Mutating a nanobody against an anti-sigma factor antagonist

The target was an anti-sigma factor antagonist from Actinomycetes, possibly a single domain of that protein.

Target sequence: MSPLNIVTQNTSTGPVLQIVGDLDYFTAPELRESASELTLRTGQLLVMDLAGLEFCDSSGINALLGVRSVARAHSADTALAAVPANLLRILRIAGLDHVFTFLPHA

Starting nanobody, numbered sequentially along the chain: QVQLVESGGGLVQAGGSLRLSCAASGFTFSKHDMYWYRQAPGKEREWVAAILVIANFSEYADSVKGRFTISRDNAKNTVYLQMNSLKPEDTAVYYCYVKLGGKYWGQGTQVTVSA

Predicted complex (target, then binder):
């Protein structure tokens, strides 16, 4: 089983975090740490690219919300890209589809 | 060490009810989503129900919606599956499951539903 792998890419509109593998209670701190190390500026868009996400539970969703909090503290926006269908369904049932902006691709 | 112990299985007639329990230990139970799976003879193990900590909601496979209810008691470190209106096709070994980096299964409990 592969752990979590996070690749940071910088774009003209802001950073992209490519999140690959399992996002769970034990790996969530790695995502929070990666987000805390970003240089974010007012008005940027922080994209969390979920195309490679293999597993995400409640701890994983809380970590995504934590990244959003980091971005908001710097007056930056967030988006979730390429959200797996099962995760999107969970986010909608939990009422979190109004919290995130969704993109088809990073 | 992570341990999941299912109980409450048995033989029941179609239309009957059973309540399964899964006692959990070795991790902080209240912080983790819990799942029920089942495996019928000659079939792949299939997901049945989940109870997620985020937004405190439950989700079910289409084949059991409206008949099964998952619940948890964090004080007792126990997750339950209330199974109502049981059908012969519900016959299976039922497994409790948690993901904690690794995948952890209980030993399973047999549910047999007779026509």
């Amino acid at each position: 089983m592969s752990p979590l792998n996070i690749v940071t890419q910088n774009t003209s509109t802001g950073p992209v975090l490519q999140i690959v593998g399992d996002l769970d209670y034990f790996t969530a701190p790695e995502l929070r740490e990666s987000a805390s190390e970003l240089t974010l500026r007012t008005g940027q868009l922080l994209v969390m690219d979920l195309a490679g996400l293999e597993f995400c539970d409640s701890s994983g969703i809380n970590a995504l919300l934590g990244v959003r909090s980091v971005a908001r503290a710097h007056s930056a926006d967030t988006a979730l890209a390429a959200v797996p269908a099962n995760l999107l369904r969970i986010l909608r049932i939990a009422g979190l589809d109004h919290v995130f902006t969704f993109l088809p691709h990073a | 060490q992570v341990q999941l112990v299912e109980s409450g299985g048995g033989l029941v007639q179609a239309g009957g009810s059973l309540r399964l329990s899964c006692a959990a230990s070795g991790f902080t139970f209240s912080k983790h989503d819990m799942y029920w799976y089942r495996q019928a003879p000659g079939k792949e193990r299939e997901w049945v129900a989940a109870i997620l900590v985020i937004a405190n909601f439950s989700e079910y496979a289409d084949s059991v919606k409206g008949r099964f209810t998952i619940s948890r008691d964090n004080a007792k470190n126990t997750v339950y599956l209330q199974m109502n209106s049981l059908k012969p096709e519900d016959t299976a070994v039922y497994y409790c499951y948690v993901k904690l980096g690794g995948k952890y299964w209980g030993q399973g409990t047999q549910v047999t539903v007779s026509a």

All structures and binding effects described here were inferred by computation, and none was observed in an experiment.

The first step introduced p.Leu52Met and p.Val53Leu into the nanobody's CDR2. With these in place, the starting design was outperformed as a predicted binder. Leu52 had rested against the target's Ile90, whereas the longer, more flexible methionine lay against the target's Asp57. Position 53 formed a hydrogen bond to the target's Ser58 through its backbone, which leucine provided just as valine had. In CDR3, Lys99 also settled more closely against the target's Asp22 and Asp24. The pair may have seated the loops better, although the credit could not be divided between them. Both mutations were carried forward.

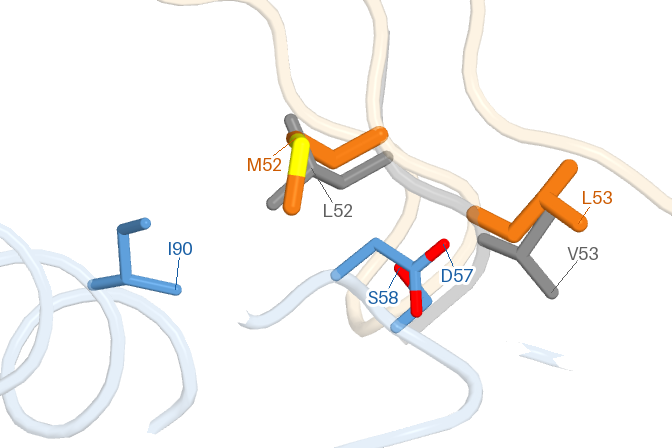
The p.Leu52Met and p.Val53Leu mutations near target Asp57, Ser58 and Ile90, with old side chains in gray, new ones in orange and target residues in blue. Throughout, dashed lines are the polar contacts of just the one model drawn; a bond that most other predictions lack is treated as absent in the text.

The second step combined p.His32Phe in CDR1 with p.Leu100Ile in CDR3. Once these were made, the modelled interaction with the target was undermined. Phe32 kept the histidine's contact with the target's Tyr25 and also reached Phe26, which Ile100 touched as Leu100 had. A few contacts appeared elsewhere, while the nanobody's Lys99 lost its close fit against the target's Asp24. The contacts offered no clear explanation, but they showed that touching more of the target need not improve a design. Neither mutation was kept.

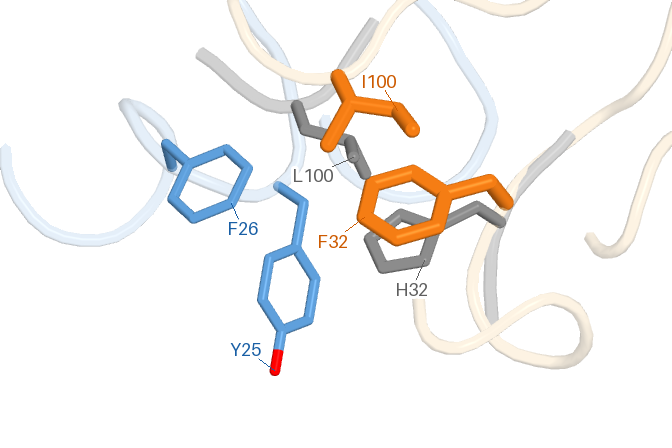
The p.His32Phe and p.Leu100Ile mutations beside target Tyr25 and Phe26.

Next came p.Leu53Ser, together with p.Leu100Ile again. Swapped into the best design so far, the pair impaired predicted binding. Ser53 retained the backbone hydrogen bond to the target's Ser58, but Ile100 only grazed the target's Tyr25 and Phe26, and Lys99 no longer nestled against the target's Asp22 and Asp24. Isoleucine branches closer to the backbone than leucine does, so it may have shifted CDR3 in both this step and the previous one. The serine could also have contributed, and both mutations were dropped.

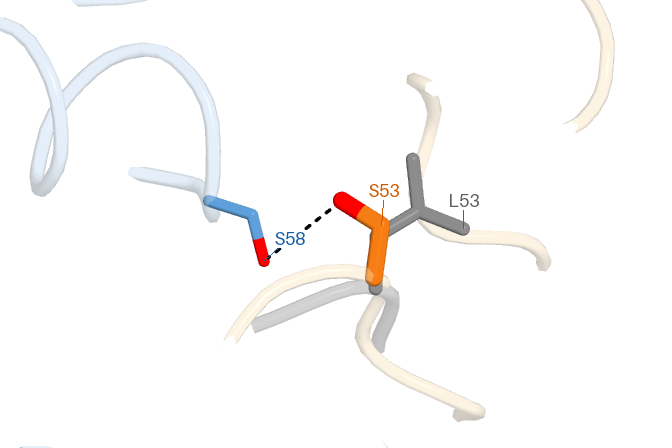
The p.Leu53Ser mutation near target Ser58.

The fourth step paired p.Ile54Ser in CDR2 with p.Lys99Pro in CDR3. With these adopted, the best design so far remained by far the better predicted binder. The variant could not be placed reliably on the target, so only the earlier contacts could guide interpretation. Ile54 had lain against the target's Ser58 and Ile61, while Lys99 had formed salt bridges with Asp22 and Asp24 and leaned on Phe55. Serine offers little nonpolar surface, and proline has neither a charge nor a hydrogen bond donor. Either loss could have been responsible, and the pair was discarded.

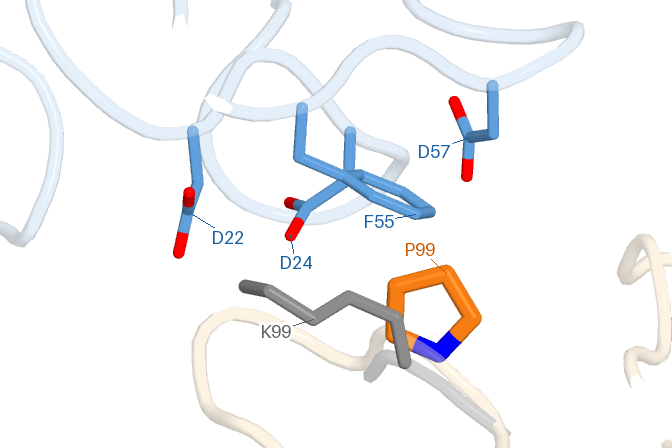
The p.Lys99Pro mutation near target Asp22, Asp24, Phe55 and Asp57.

The fifth step shortened two side chains, through p.Glu59Asp in CDR2 and p.Leu100Gly in CDR3. After these mutations, the computed interaction was essentially preserved. Asp59 maintained the glutamate's salt bridge to the target's Arg89. Gly100 gave up the leucine's firm contact with the target's Phe26 and merely brushed that ring and Asp24, while the nanobody's Lys31 picked up a contact with the target's Tyr25. This suggested that the leucine side chain was not essential, unless the other changes made up for its loss. The best design so far stayed as it was.

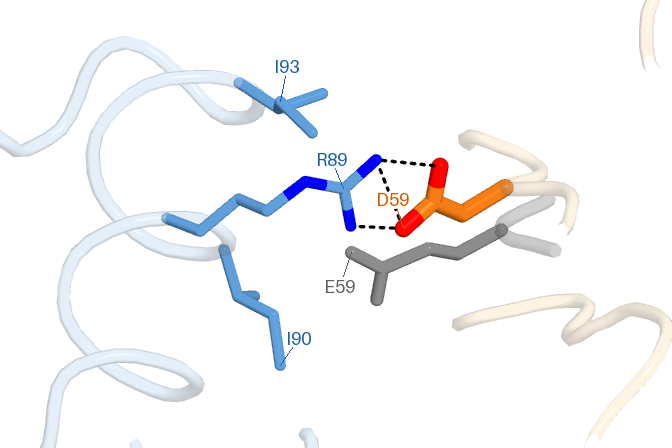
The p.Glu59Asp mutation near target Arg89, Ile90 and Ile93.

The following step brought in p.Leu53Ala and, in CDR3, p.Gly101Arg. Placed in the best design so far, they severely impaired predicted binding, and no dependable model of the complex emerged. Gly101 had been in light contact with the target's Asp24 and Phe26. An arginine near an aspartate might seem attractive, but glycine fits tight spaces and permits backbone angles that other residues resist. Alanine, meanwhile, removed most of the side chain at position 53, whose backbone had bonded to the target's Ser58. The two possible causes could not be separated, and neither mutation was retained.

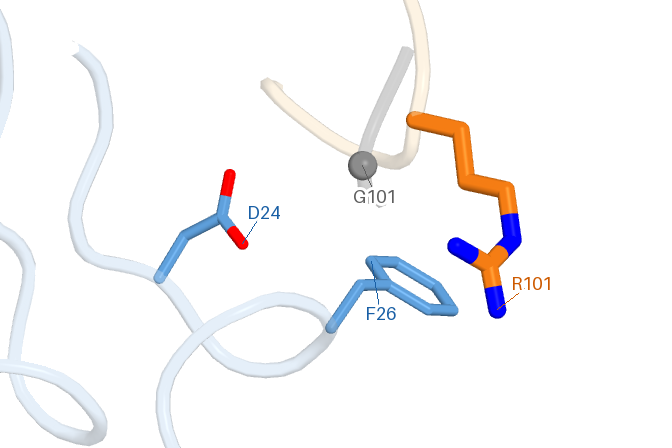
The p.Gly101Arg mutation near target Asp24 and Phe26.

The seventh step made a single mutation in CDR1, p.Asp33Val. The variant fell far behind the best design so far as a predicted binder, and its position on the target was uncertain. Asp33 had formed hydrogen bonds with both the side chain and the backbone of the target's Ser58, despite lying near the similarly charged Asp57. Valine removed that possible repulsion, but its side chain cannot form hydrogen bonds. The bonds to Ser58 evidently mattered more than the nearby charge, and the aspartate was kept.

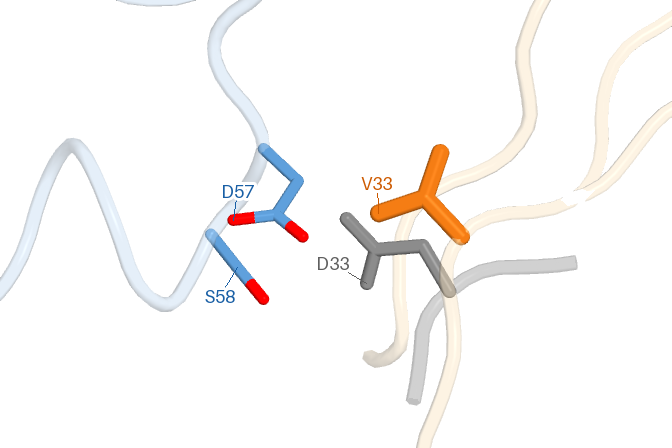
The p.Asp33Val mutation near target Asp57 and Ser58.

The eighth step changed the same position by p.Asp33Asn. Once it was made, the modelled interaction was badly undermined, again without a trustworthy placement on the target. Asparagine is nearly the same size as aspartate and remains polar, but it is neutral and replaces one acceptor oxygen with a donor amide group. Together with the valine result, this suggested that the target's Ser58 called for the carboxylate itself, a strong acceptor for a hydroxyl and a backbone NH. Asp33 again stayed.

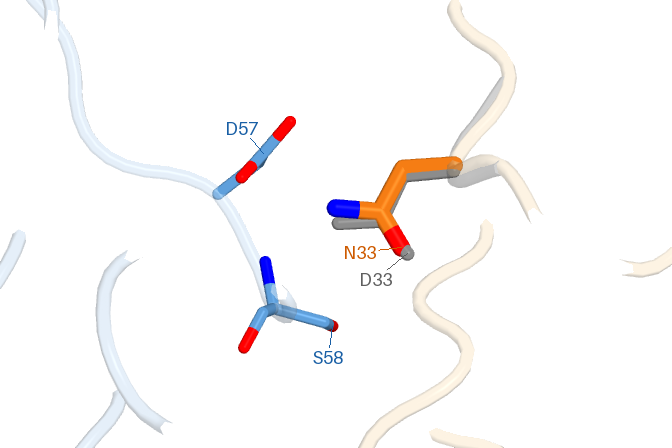
The p.Asp33Asn variant laid onto the earlier design's pose, near target Asp57 and Ser58.

The ninth step combined p.Phe57Leu in CDR2 with p.Lys99Asn in CDR3. Swapped into the best design so far, they boosted predicted binding. The nanobody's Phe57 had covered the target's Ile90 and Ile93, and the smaller leucine lay against Ile93 and Ala94 on the same nonpolar helical surface. Asn99 exchanged the lysine's salt bridges for a hydrogen bond to the target's Asp24 and stayed against Phe55. The nanobody's Lys103 now formed a salt bridge with the target's Asp22, so the acidic loop still had a positive partner. In addition, Asp33 drew against the target's Asp57, and Glu59 against Ile93. Either mutation may have driven the gain, and both were carried forward.

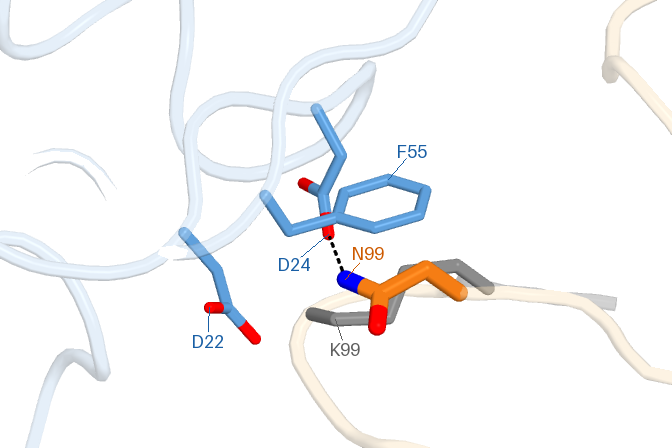
The p.Lys99Asn mutation near target Asp22, Asp24 and Phe55.

The tenth step returned to CDR1 with p.His32Val alone. With this mutation, the best design so far was surpassed as a predicted binder. Valine touched the target's Tyr25 just as histidine had, and the nanobody's Leu100 now reached that ring too, although Glu59 lost its contact with the target's Ile93. A compact nonpolar residue probably left room for CDR1 and CDR3 to close around the tyrosine. That reading also fitted the poorer result of the pair containing the bulky Phe32. Val32 was retained.

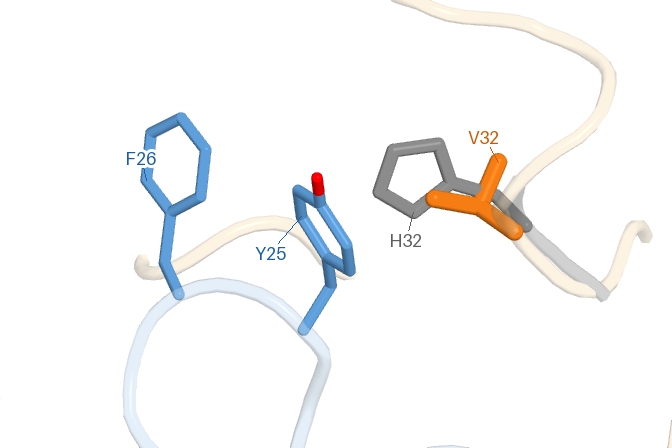
The p.His32Val mutation beside target Tyr25 and Phe26.

The next step introduced p.Tyr35Trp in CDR1 and p.Leu53Tyr in CDR2. Once both were made, the computed interaction was greatly weakened, and no reliable binding arrangement was found. Tyr35 had rested against the target's Phe55, and the backbone of Leu53 had bonded to Ser58. Both replacements were larger, so crowding at either site might have disturbed this part of the interface. Both were rejected.

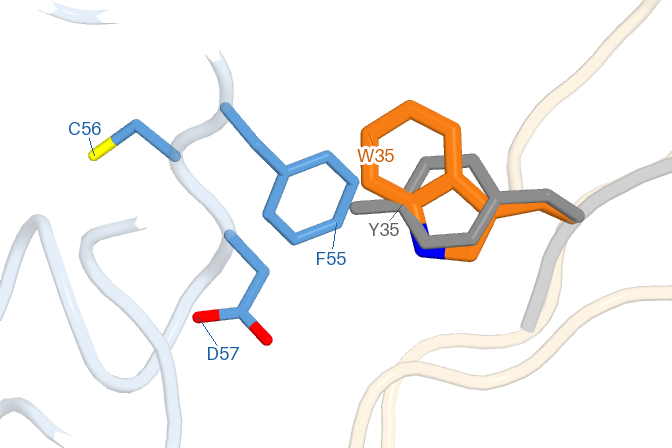
The p.Tyr35Trp mutation near target Phe55, Cys56 and Asp57.

The twelfth step paired p.Thr28Val in CDR1 with p.Glu59Leu in CDR2. Added to the best design so far, they improved predicted binding. Position 28 made no lasting contact with the target as either threonine or valine. At position 59, leucine gave up the salt bridge to the target's Arg89 and lay against Ile90, while the nearby Leu57 settled against the target's Ala94. An exposed salt bridge often contributes little because water competes for both charges, so covering the nonpolar helix may have been the better trade. This made Leu59 the likelier cause, although an indirect effect of Val28 could not be excluded. Both were carried forward.

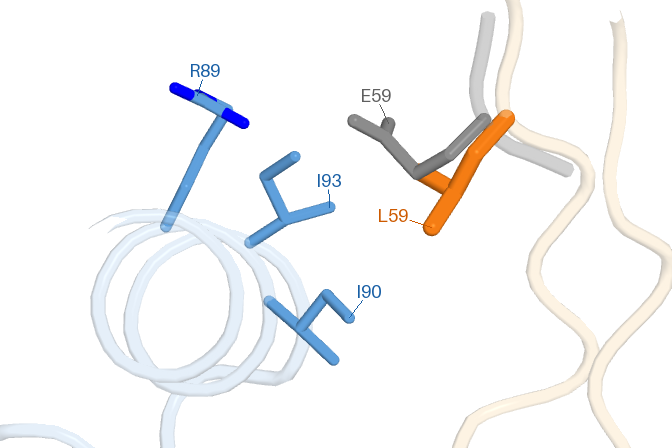
The p.Glu59Leu mutation near target Arg89, Ile90 and Ile93.

The thirteenth step made p.Tyr35Phe and p.Leu53Trp. With these included, the best design so far remained much the stronger predicted binder, and the variant had no well-defined position on the target. Phenylalanine kept the kind of ring that had met the target's Phe55 and lacked only the hydroxyl, whereas tryptophan added considerable bulk beside the backbone bond to Ser58. Every pair that made position 53 much smaller or larger had now fared worse, which suggested a preference for a medium aliphatic residue. None isolated that position, however, and the hydroxyl of Tyr35 may also have mattered. The pair was set aside.

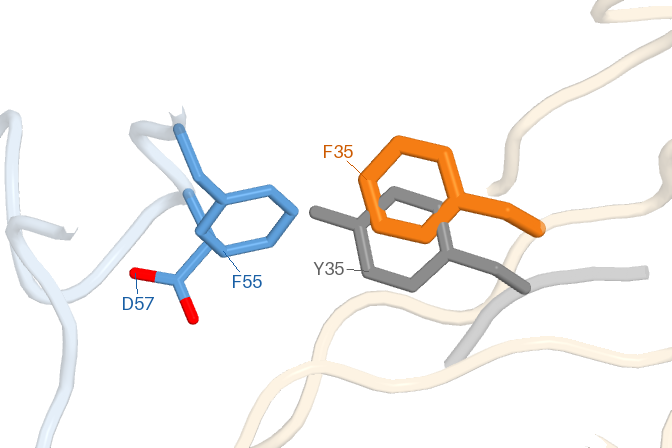
The p.Tyr35Phe mutation near target Phe55 and Asp57.

The fourteenth step combined p.Lys31Leu in CDR1 with p.Ile54Val in CDR2. After these mutations, the modelled interaction was about as favorable as in the best design so far. Leu31 lay against the target's Tyr25 as the lysine had, suggesting that this contact did not need a charge. Val54 kept the backbone hydrogen bond to the target's Ser58 and the contacts with Ser58 and Ile61, but no longer reached Leu96. A slightly shorter nonpolar residue thus seemed tolerable. With no clear gain, neither mutation was adopted.

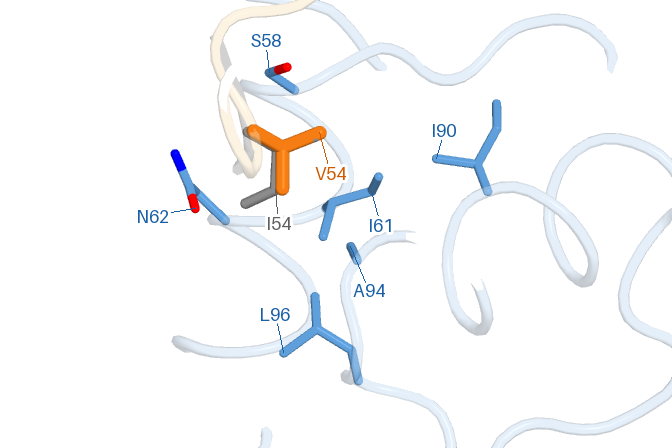
The p.Ile54Val mutation among target Ser58, Ile61, Asn62, Ile90, Ala94 and Leu96.

The fifteenth step introduced p.Ile54Leu and p.Asn99Leu. Swapped into the best design so far, they sharply reduced predicted binding. Leu54 kept all of the isoleucine's contacts and added one with the target's Ala94. Asn99 had by this stage been hydrogen bonded to both Asp22 and Asp24 of the target. Leu99 still touched these residues and Phe55 but could not make the bonds, and the salt bridge from Lys103 to Asp22 disappeared. Covering two carboxylates with a nonpolar group was the likelier source of the penalty, although the altered shape at position 54 may have shared in it. Both were dropped.

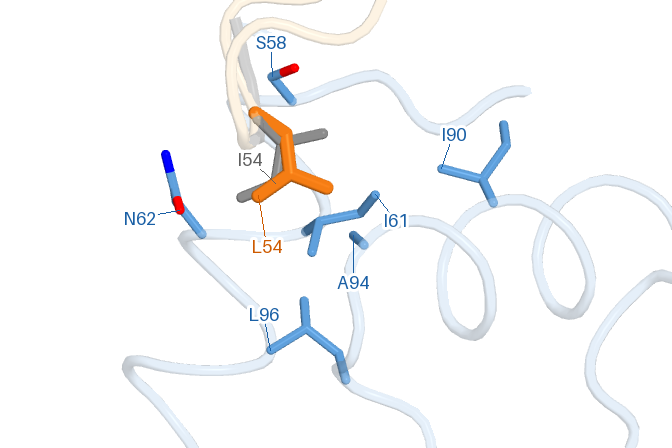
The p.Ile54Leu mutation among target Ser58, Ile61, Asn62, Ile90, Ala94 and Leu96.

The sixteenth step changed CDR3 by p.Asn99Thr and p.Gly101Lys. With these in place, the variant fell well short of the best design so far as a predicted binder. Thr99 bonded to the target's Asp24 and touched Phe55, but lost the bond to Asp22. Lys101 lay against the target's Phe26 and lacked the backbone hydrogen bond that glycine had made to Asp24. The backbone bond from Leu100 to Asp24 also vanished, along with that leucine's contact with Tyr25 and the salt bridge from Lys103 to Asp22. The loop appeared to have slipped from its polar partners. The earlier Arg101 variant was consistent with a need for glycine, though neither mutation here was tested alone, and neither was kept.

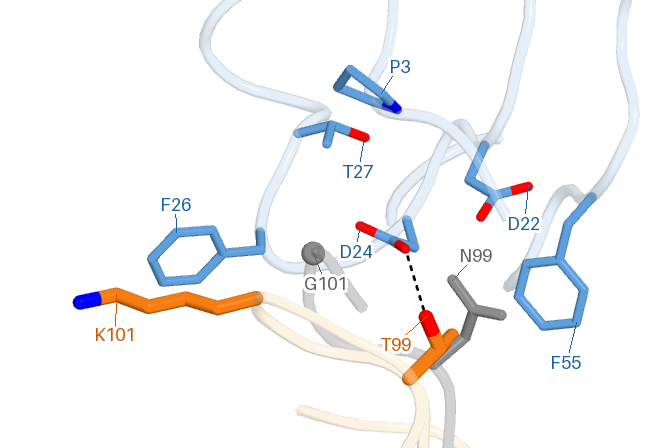
The p.Asn99Thr and p.Gly101Lys mutations near target Asp22, Asp24, Phe26 and Phe55.

The best design overall came from the twelfth step and carried p.Thr28Val, p.His32Val, p.Leu52Met, p.Val53Leu, p.Phe57Leu, p.Glu59Leu and p.Lys99Asn. It was predicted to bind far better than the starting nanobody, and its interface was modelled with confidence.

Final nanobody: QVQLVESGGGLVQAGGSLRLSCAASGFVFSKVDMYWYRQAPGKEREWVAAIMLIANLSLYADSVKGRFTISRDNAKNTVYLQMNSLKPEDTAVYYCYVNLGGKYWGQGTQVTVSA

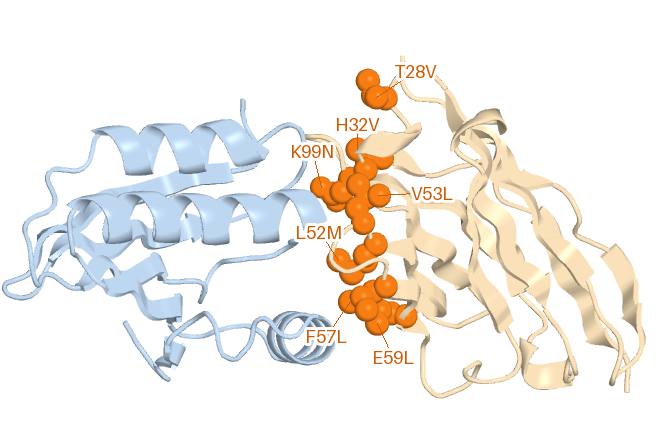
The whole final complex, with the target in pale blue, the nanobody in pale orange and side chains that differ from the start as orange spheres.

For this target, the predictions favored two polar anchors flanked by nonpolar contacts. The target's Ser58 was best served by the nanobody's Asp33, together with backbone hydrogen bonds from positions 53 and 54. The target's Asp22 and Asp24 were best served by Asn99, Lys103 and the backbones of Leu100 and Gly101. Around these anchors, the models preferred compact Val32 against the target's Tyr25 and retained Tyr35 against Phe55. They also favored medium nonpolar side chains in CDR2, with isoleucine or valine at position 54 facing the target's Ile61, and Met52, Leu57 and Leu59 covering Ile90, Ile93 and Ala94. The salt bridge to the target's Arg89 appeared dispensable.

The clearest thing to avoid, according to the predictions, was replacing Asp33, even with asparagine. Evidence from paired mutations also argued against very small or aromatic residues at position 53, serine or leucine at 54, proline, leucine or threonine at 99, isoleucine at 100, long basic residues at 101, phenylalanine at 32 and changes to Tyr35.